The target is an HMA domain-containing protein from the Terrabacteria group.

Target sequence: MRKSFKLDEIDCAVCAGKLEDAIKKLDGVTDAKVNFLTQKLTLEAADETFENVFESVVKLTADIEPDCEIVR

Starting antibody Fv, with each chain numbered sequentially: VH: QVQLVQSGAEVKKPGASVKVSCKASGYTFTDYLMHWVRQAPGQGLEWMGYIVPLSGNAKYNEKFKGKATMTSDTSASTAYMELSSLRSDDTAVYYCARPASYHTVTLGYWGQGTTVTVSS VL: DIVMTQSPSTLSASVGDRVTITCKASQSINDKLAWYQQKPGKAPKLLISDASTLQSGVPSRFSGSGSGTEFTLTISSLQPDDFATYFCQQAYDDLITFGQGTKLEIK

The two are predicted to dock like this:
């Protein structure tokens, strides 16, 4: 499953890259993209685990970028 | 093939303004930031800021706030930097530069530079 | 701001020499360091990203190493085309800073 989410908001390009790298390292993530210019997270994971992986991504994002929310 | 082609050299008097252009080709202009870097004669490189072409938002080095204004025209794939209230110490080569990838600030592609000379 | 300090400021060397240029950051930047080459009258050219990743088309005699606060650029066997000024840059945050440069001159 591959889904995109709006970010509200990430405020630097390097911060987006750091968050993307961290998300890619989470268990169950097969691909991730955090685009500073479009303010989007694209997340890929297996269908059966996607919601659990997404919850891990939300938690990680809150830890790394506390001012950034992922919009469902 | 990515190319950044800048406008030609300018000679200005103190108090004038100048607008430097940077025309991009070989990639989707709105997919990457455009940075501006200056180099005074015989000196090192100094980052001035960047523009987000899609939104028109800019981020400036604090040193150049009020001096530089960065804009873009997405229909022309062209970035602009205007310098106001020119002084002799604004004499420099001004470069536009694009990141190597969309989420880094490592500058992979550079324009040829635009020499701005400010003299009495 | 993250201050980048290069050494030496000027380096004289002969063709065939092994040369090393050092760059120090005022704080840890992990591996987020780039190296540029600039020849007189020309734009800078990116040589190395992420401390050690050689860019496409850059000769293999160039290499980079380091992490944290101390980084090196090495040219294993200096060629005539390598006489230029070299700059480091931190790519750790959006407020880009460069080292002051190292001029590599023919002896």
């Amino acid at each position: 499953m591959r889904k995109s989410f709006k970010l509200d908001e990430i405020d630097c390009a390097v911060c987006a890259g750091k968050l993307e790298d961290a998300i890619k390292k989470l268990d169950g993530v097969t691909d991730a993209k955090v685009n500073f210019l479009t303010q989007k997270l694209t997340l890929e994971a297996a269908d059966e685990t996607f919601e659990n992986v997404f919850e891990s991504v939300v938690k990680l994002t809150a830890d790394i970028e506390p001012d950034c929310e992922i919009v469902r | 093939q990515v190319q950044l082609v800048q406008s030609g050299a300018e000679v200005k008097k103190p108090g004038a303004s100048v607008k430097v252009s940077c025309k991009a080709s070989g990639y989707t202009f709105t997919d990457y930031l455009m940075h501006w870097v200056r180099q005074a004669p015989g000196q090192g490189l100094e980052w001035m800021g960047y523009i987000v072409p899609l939104s028109g938002n800019a981020k400036y080095n604090e040193k150049f706030k009020g001096k530089a204004t960065m804009t873009s025209d997405t229909s022309a794939s062209t970035a602009y930097m205007e310098l106001s209230s020119l002084r002799s110490d604004d004499t420099a080569v001004y470069y536009c530069a694009r990141p190597a990838s969309y989420h880094t600030v490592t500058l992979g592609y550079w324009g040829q530079g635009t020499t701005v000379t400010v003299s009495s | 701001d993250i201050v980048m300090t290069q050494s030496p400021s000027t380096l004289s060397a002969s063709v065939g020499d092994r040369v090393t240029i050092t760059c120090k950051a005022s704080q840890s930047i992990n591996d987020k360091l780039a190296w540029y080459q600039q020849k007189p009258g020309k734009a800078p050219k990116l040589l190395i990203s992420d401390a050690s990743t050689l860019q496409s088309g850059v000769p293999s005699r160039f290499s980079g190493s380091g992490s944290g606060t101390e980084f090196t650029l090495t040219i294993s066997s200096l060629q005539p085309d390598d006489f230029a000024t070299y700059f480091c840059q931190q790519a750790y945050d959006d407020l880009i800073t460069f080292g002051q440069g190292t001029k590599l001159e023919i002896k």

All structures and outcomes here are computed predictions, untested at the bench.

Problem: Light-chain Asp94 rests against target Cys12 and Ala13 and hydrogen-bonds to the backbone of Ala13 and Val14. What does Asp94Val do?

Solution: It is expected to hurt badly, and no reliable binding pose emerges. Aspartate probably caps the exposed backbone NH groups at the start of a target helix, which valine cannot do.

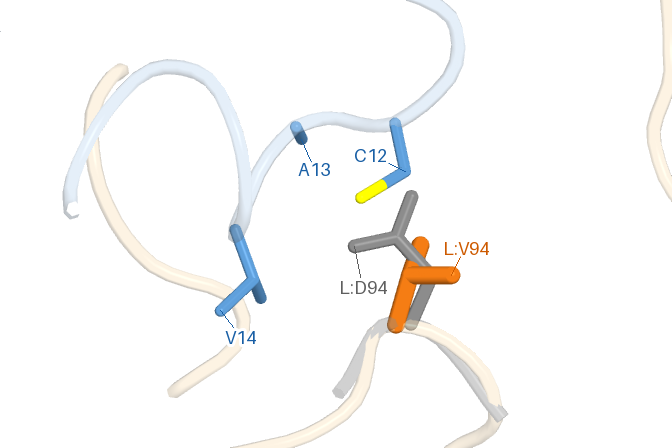
Light-chain Asp94Val overlaid on the incumbent's pose, with the old side chain gray, the new one orange, and target Cys12, Ala13 and Val14 blue. These views use one predicted model apiece and draw its polar contacts as dashes; only those that persist from model to model count as bonds in the text.

Problem: Heavy-chain Leu33 lies against target Phe36 and Leu37, Pro53 grazes Leu37, and His103 contacts Gly17. How do Leu33Ile, Pro53Gln and His103Tyr fare together?

Solution: The combination is computed to be highly unfavorable. The mutant cannot be placed with confidence, and no single replacement can be blamed.

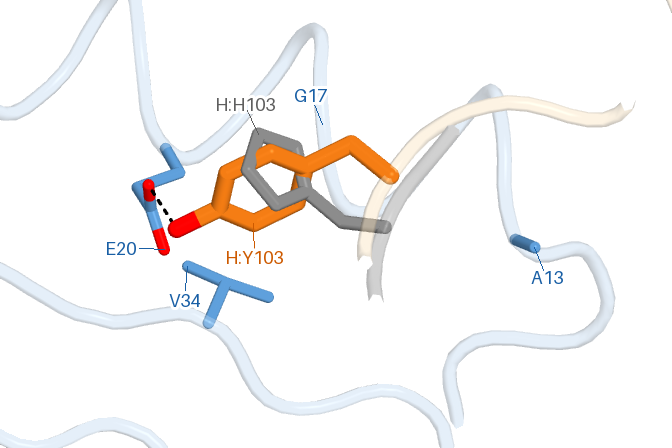
Heavy-chain His103Tyr with target Ala13, Gly17, Glu20 and Val34.

Problem: Heavy-chain Tyr32 brushes target Leu37, while heavy-chain Val105 sits against target Val14. What comes of Tyr32Ile with Val105Phe?

Solution: This pair is expected to hurt severely. No dependable pose is found. Phenylalanine may be too bulky beside Val14, though losing the tyrosine could also matter.

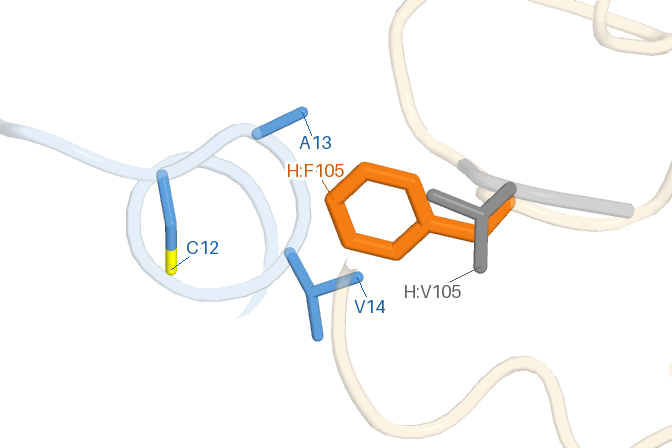
Heavy-chain Val105Phe overlaid on the incumbent's pose, with target Cys12, Ala13 and Val14.

Problem: Light-chain Ala91, in CDR-L3, only just reaches target Val14. What happens with the much larger side chain of Ala91Trp?

Solution: The computed effect is strongly unfavorable, and the binding geometry becomes uncertain. A faint contact need not imply spare room, and the indole ring probably does not fit.

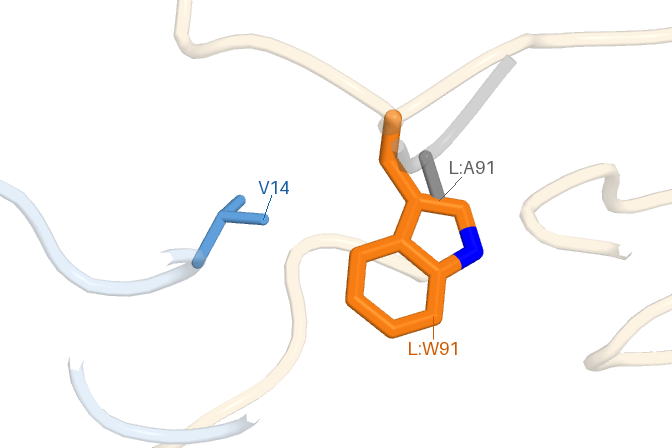
Light-chain Ala91Trp beside target Val14.

Problem: Heavy-chain Val52, in CDR-H2, leans on target Leu37. What does the extra carbon of Val52Ile bring?

Solution: It is expected to make little difference, so the starting design remains the incumbent. Isoleucine reaches target Phe36 as well as Leu37, but the added contact yields no evident benefit.

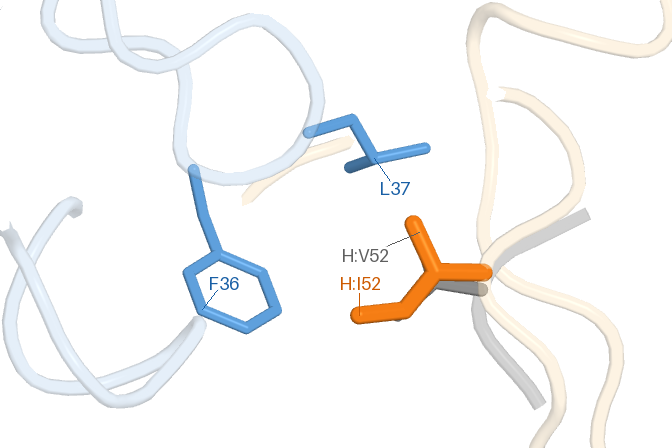
Heavy-chain Val52Ile with target Phe36 and Leu37.

Problem: Heavy-chain Val105, in CDR-H3, meets target Val14. How does Val105Tyr fare alone?

Solution: It is computed to be very unfavorable, leaving no trustworthy pose. This strengthens the suspicion that the position lacks room for an aromatic ring.

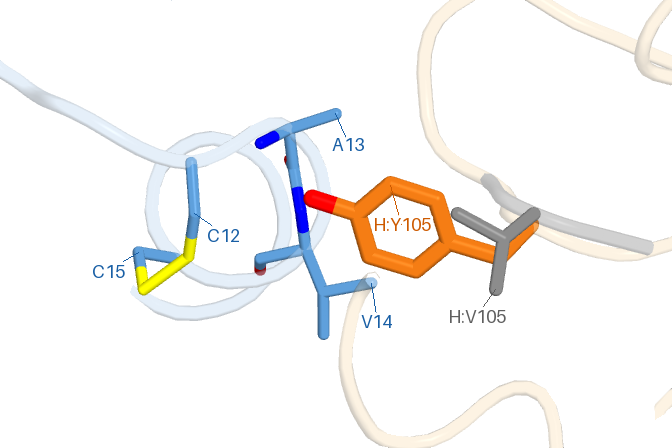
Heavy-chain Val105Tyr overlaid on the incumbent's pose, with target Cys12 through Cys15.

Problem: Heavy-chain Leu54, in CDR-H2, skims target Leu37. Does switching isomers with Leu54Ile matter?

Solution: The switch is expected to help, and this mutant becomes the incumbent. Ile54 now nestles against Leu37. Branching closer to the backbone apparently puts the same hydrophobic bulk where the target loop can meet it.

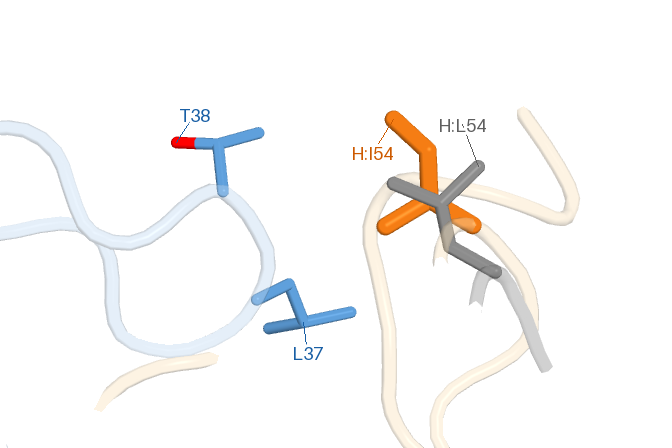
Heavy-chain Leu54Ile with target Leu37 and Thr38.

Problem: Heavy-chain Asn57 has no lasting target contact, and heavy-chain Tyr102 lightly touches target Glu20, Lys33 and Val34. What follows from Asn57Lys plus Tyr102Glu?

Solution: Together they are computed to be favorable, and both are carried forward. Lys57 just reaches target Glu9, Glu102 has no stable partner, and the unchanged heavy-chain Lys59 gains a hydrogen bond to the backbone of target Asp11. Positive charge plausibly suits this acidic loop, but neither replacement can be credited separately.

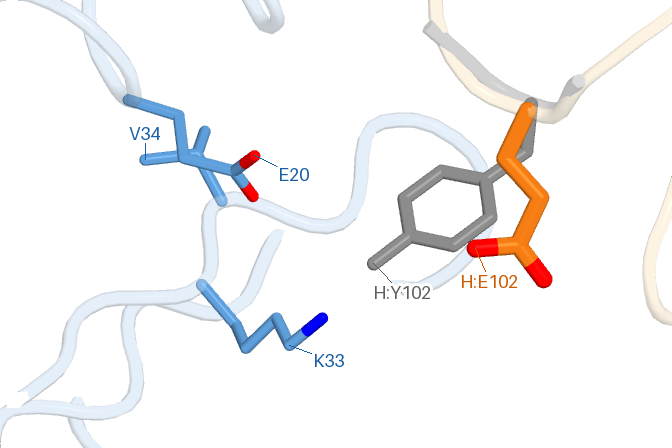
Heavy-chain Tyr102Glu with target Glu20, Lys33 and Val34.

Problem: Heavy-chain Ile54 presses on target Leu37, and light-chain Tyr92 grazes target Val14 and Lys18. What is the effect of Ile54Gly with Tyr92Asp?

Solution: The computed result is about neutral, so the incumbent stays. Gly54 gives up the Leu37 contact, while Asp92 forms a salt bridge and a backbone hydrogen bond with Lys18. A loss at one site may cancel a gain at the other.

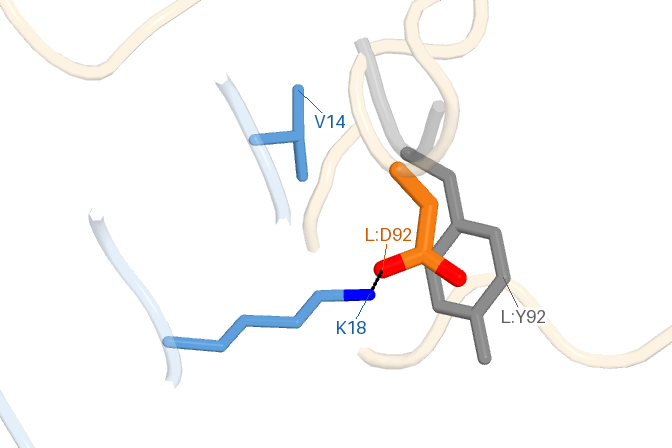
Light-chain Tyr92Asp with target Val14 and Lys18.

Problem: Heavy-chain Val52 and Ile54 both lie against target Leu37. What if Val52Ile is combined with Ile54Leu?

Solution: That is expected to hurt. Ile52 again spans target Phe36 and Leu37, but Leu54 only brushes Leu37 and Thr38. Since Val52Ile alone is neutral in the starting design, undoing the isoleucine at position 54 is the likelier cause.

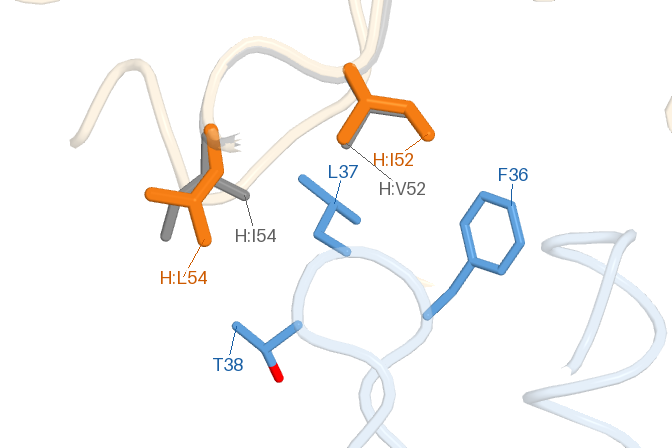
Heavy-chain Val52Ile and Ile54Leu with target Phe36, Leu37 and Thr38.

Problem: Heavy-chain Met34 and Thr104 and light-chain Ile96 make no consistent contact with the target. What do Met34Ile, Thr104Ala and Ile96Ala do together?

Solution: The trio is expected to help, and all three join the incumbent. Ala104 settles against target Ala13 and Val14, the other two remain unengaged, and heavy-chain His103 loses its contact with target Gly17. A small nonpolar side chain may let CDR-H3 fit the helix more closely, although indirect effects of the other replacements could contribute.

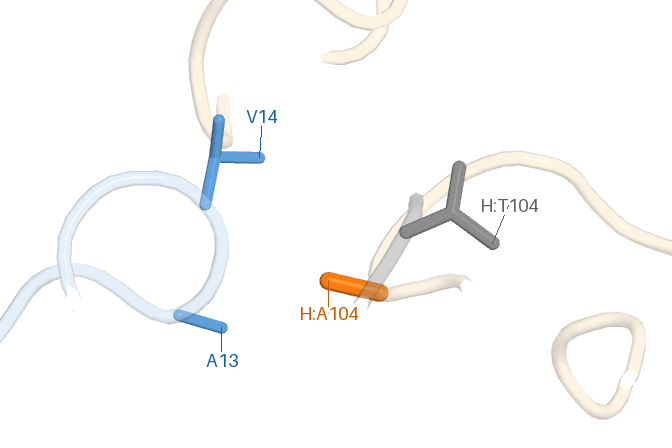
Heavy-chain Thr104Ala with target Ala13 and Val14.

Problem: Heavy-chain Thr30 skims target Leu37, and heavy-chain Leu33 covers target Phe36 and Leu37. How do Thr30Ser and Leu33Asn fare in CDR-H1?

Solution: They are computed to be strongly unfavorable. Ser30 keeps its faint contact, but Asn33 merely grazes target Ala13, Phe36 and Leu37. Heavy-chain Ala104 loses target Ala13 and Val14, while heavy-chain His103 gains contacts with target Ala16 and Gly17 and a hydrogen bond to the Val34 backbone. A polar amide facing the hydrophobic patch is the likely trouble, though it is not tested alone.

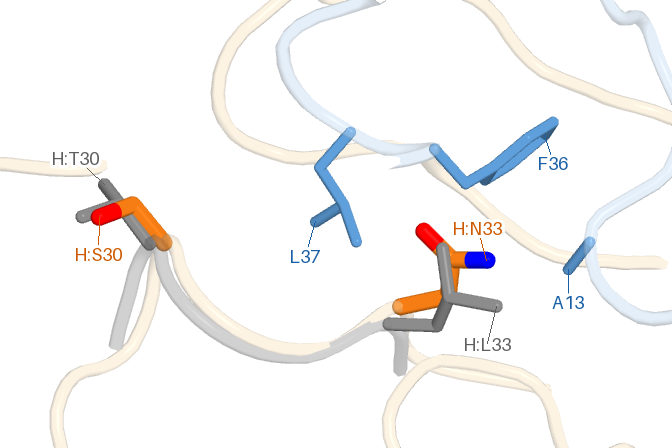
Heavy-chain Leu33Asn and Thr30Ser with target Ala13, Phe36 and Leu37.

Problem: Heavy-chain Tyr32 still brushes target Leu37, and heavy-chain Val105 still meets target Val14. What do Tyr32Ile and Val105Phe do in the present incumbent?

Solution: Once more they are expected to hurt greatly. Both positions keep their contacts, but heavy-chain Lys57 loses the salt bridge it now makes with target Glu9, and heavy-chain Lys59 loses its bond to the target Asp11 backbone. The ring may push the binder off the acidic loop, consistent with the crowding suspected for Val105Tyr.

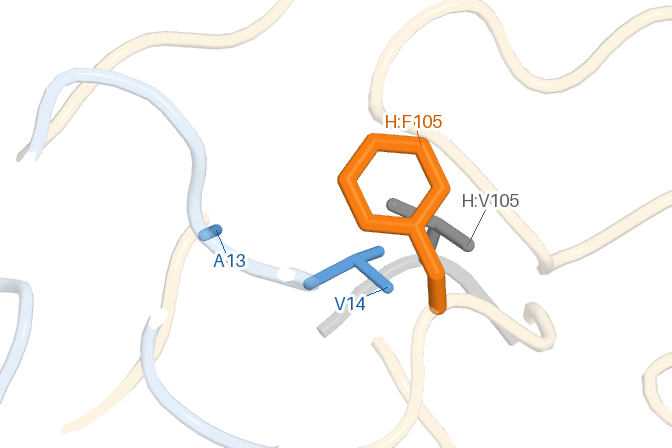
Heavy-chain Val105Phe with target Ala13 and Val14.

Problem: Light-chain Asp94 retains its contacts with target Cys12 and Ala13 and its bonds to the Ala13 and Val14 backbone. What does reversing the charge with Asp94Lys do?

Solution: The reversal is computed to be highly unfavorable, and no convincing complex results. Lysine's charged amine cannot accept hydrogen bonds and probably suits the positive end of a helix poorly.

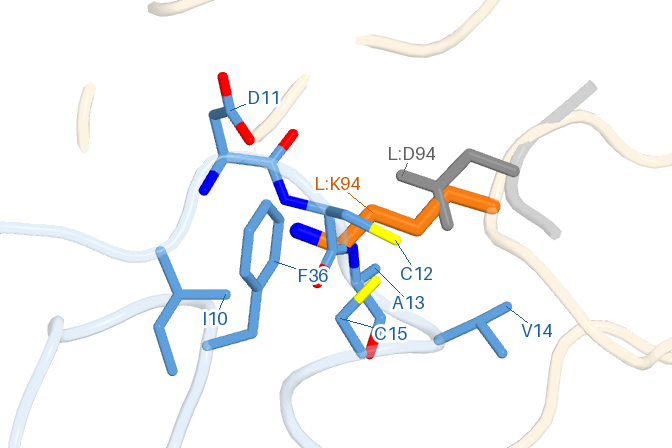
Light-chain Asp94Lys overlaid on the incumbent's pose, with target Ile10 through Cys15 and Phe36.

Problem: Where light-chain Asp94 meets target Cys12, Ala13 and Val14, what does the broad ring of Asp94Trp offer?

Solution: This replacement is expected to hurt severely, with no reliable pose. Like valine and lysine, tryptophan lacks a side-chain hydrogen-bond acceptor, which may explain all three results.

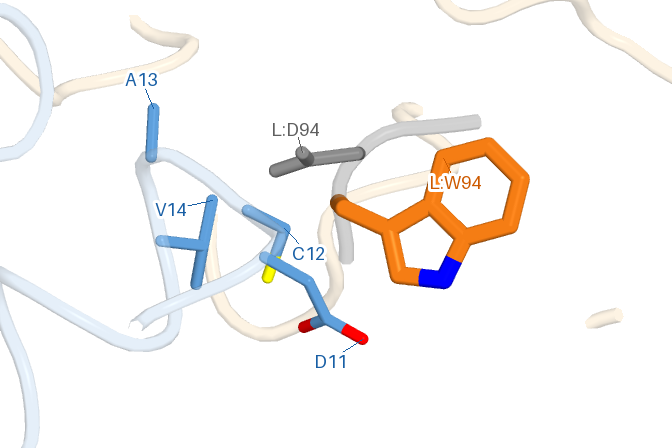
Light-chain Asp94Trp with target Asp11 through Val14.

Problem: Heavy-chain Tyr50 rests on target Phe36, and light-chain Ala91 just reaches target Val14. How does Tyr50Phe with Ala91Phe turn out?

Solution: The mutant is computed to be very unfavorable, and its placement is uncertain. Crowding at position 91 would match the Ala91Trp result, so the value of the tyrosine hydroxyl remains unknown.

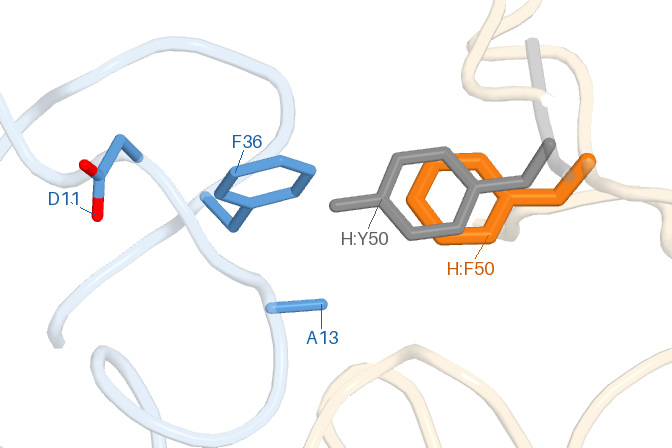
Heavy-chain Tyr50Phe with target Asp11, Ala13 and Phe36.

The best design overall carries heavy-chain Met34Ile, Leu54Ile, Asn57Lys, Tyr102Glu and Thr104Ala, plus light-chain Ile96Ala. It is computed to be far more favorable than the start, and its interface is predicted with confidence.

Final sequence: VH: QVQLVQSGAEVKKPGASVKVSCKASGYTFTDYLIHWVRQAPGQGLEWMGYIVPISGKAKYNEKFKGKATMTSDTSASTAYMELSSLRSDDTAVYYCARPASEHAVTLGYWGQGTTVTVSS VL: DIVMTQSPSTLSASVGDRVTITCKASQSINDKLAWYQQKPGKAPKLLISDASTLQSGVPSRFSGSGSGTEFTLTISSLQPDDFATYFCQQAYDDLATFGQGTKLEIK

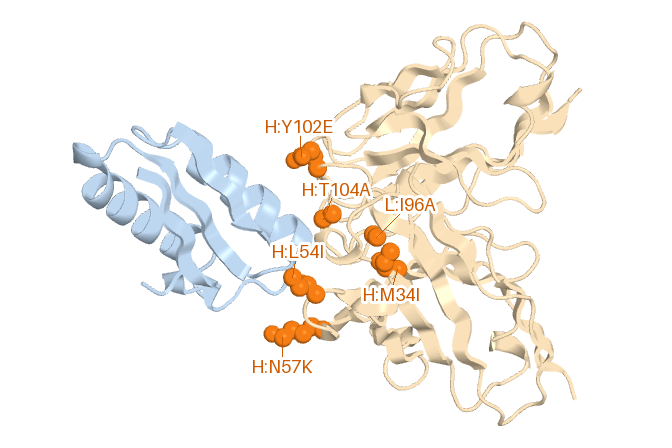
The whole final complex, with the target pale blue, the binder pale orange, and side chains that differ from the start as orange spheres.

Against this target, the predictions favor a close fit at the start of the helix. Light-chain Asp94 bonds to the backbone of target Ala13 and Val14, while compact nonpolar side chains, heavy-chain Ala104 and Val105, fit alongside. Further along the helix, light-chain Tyr92 engages target Lys18.

Around target Phe36 and Leu37, they favor a hydrophobic surface built from heavy-chain Leu33, Tyr50, Val52 and Ile54, with isoleucine preferred to leucine at 54. The acidic loop appears to suit lysines: heavy-chain Lys57 pairs with target Glu9, and heavy-chain Lys59 bonds to the target Asp11 backbone.

The predictions argue against giving up the acceptor at light-chain 94, against aromatic rings at light-chain 91 or heavy-chain 105, and probably against a polar residue at heavy-chain 33. New contacts seem to count for little when they come at the expense of these anchors.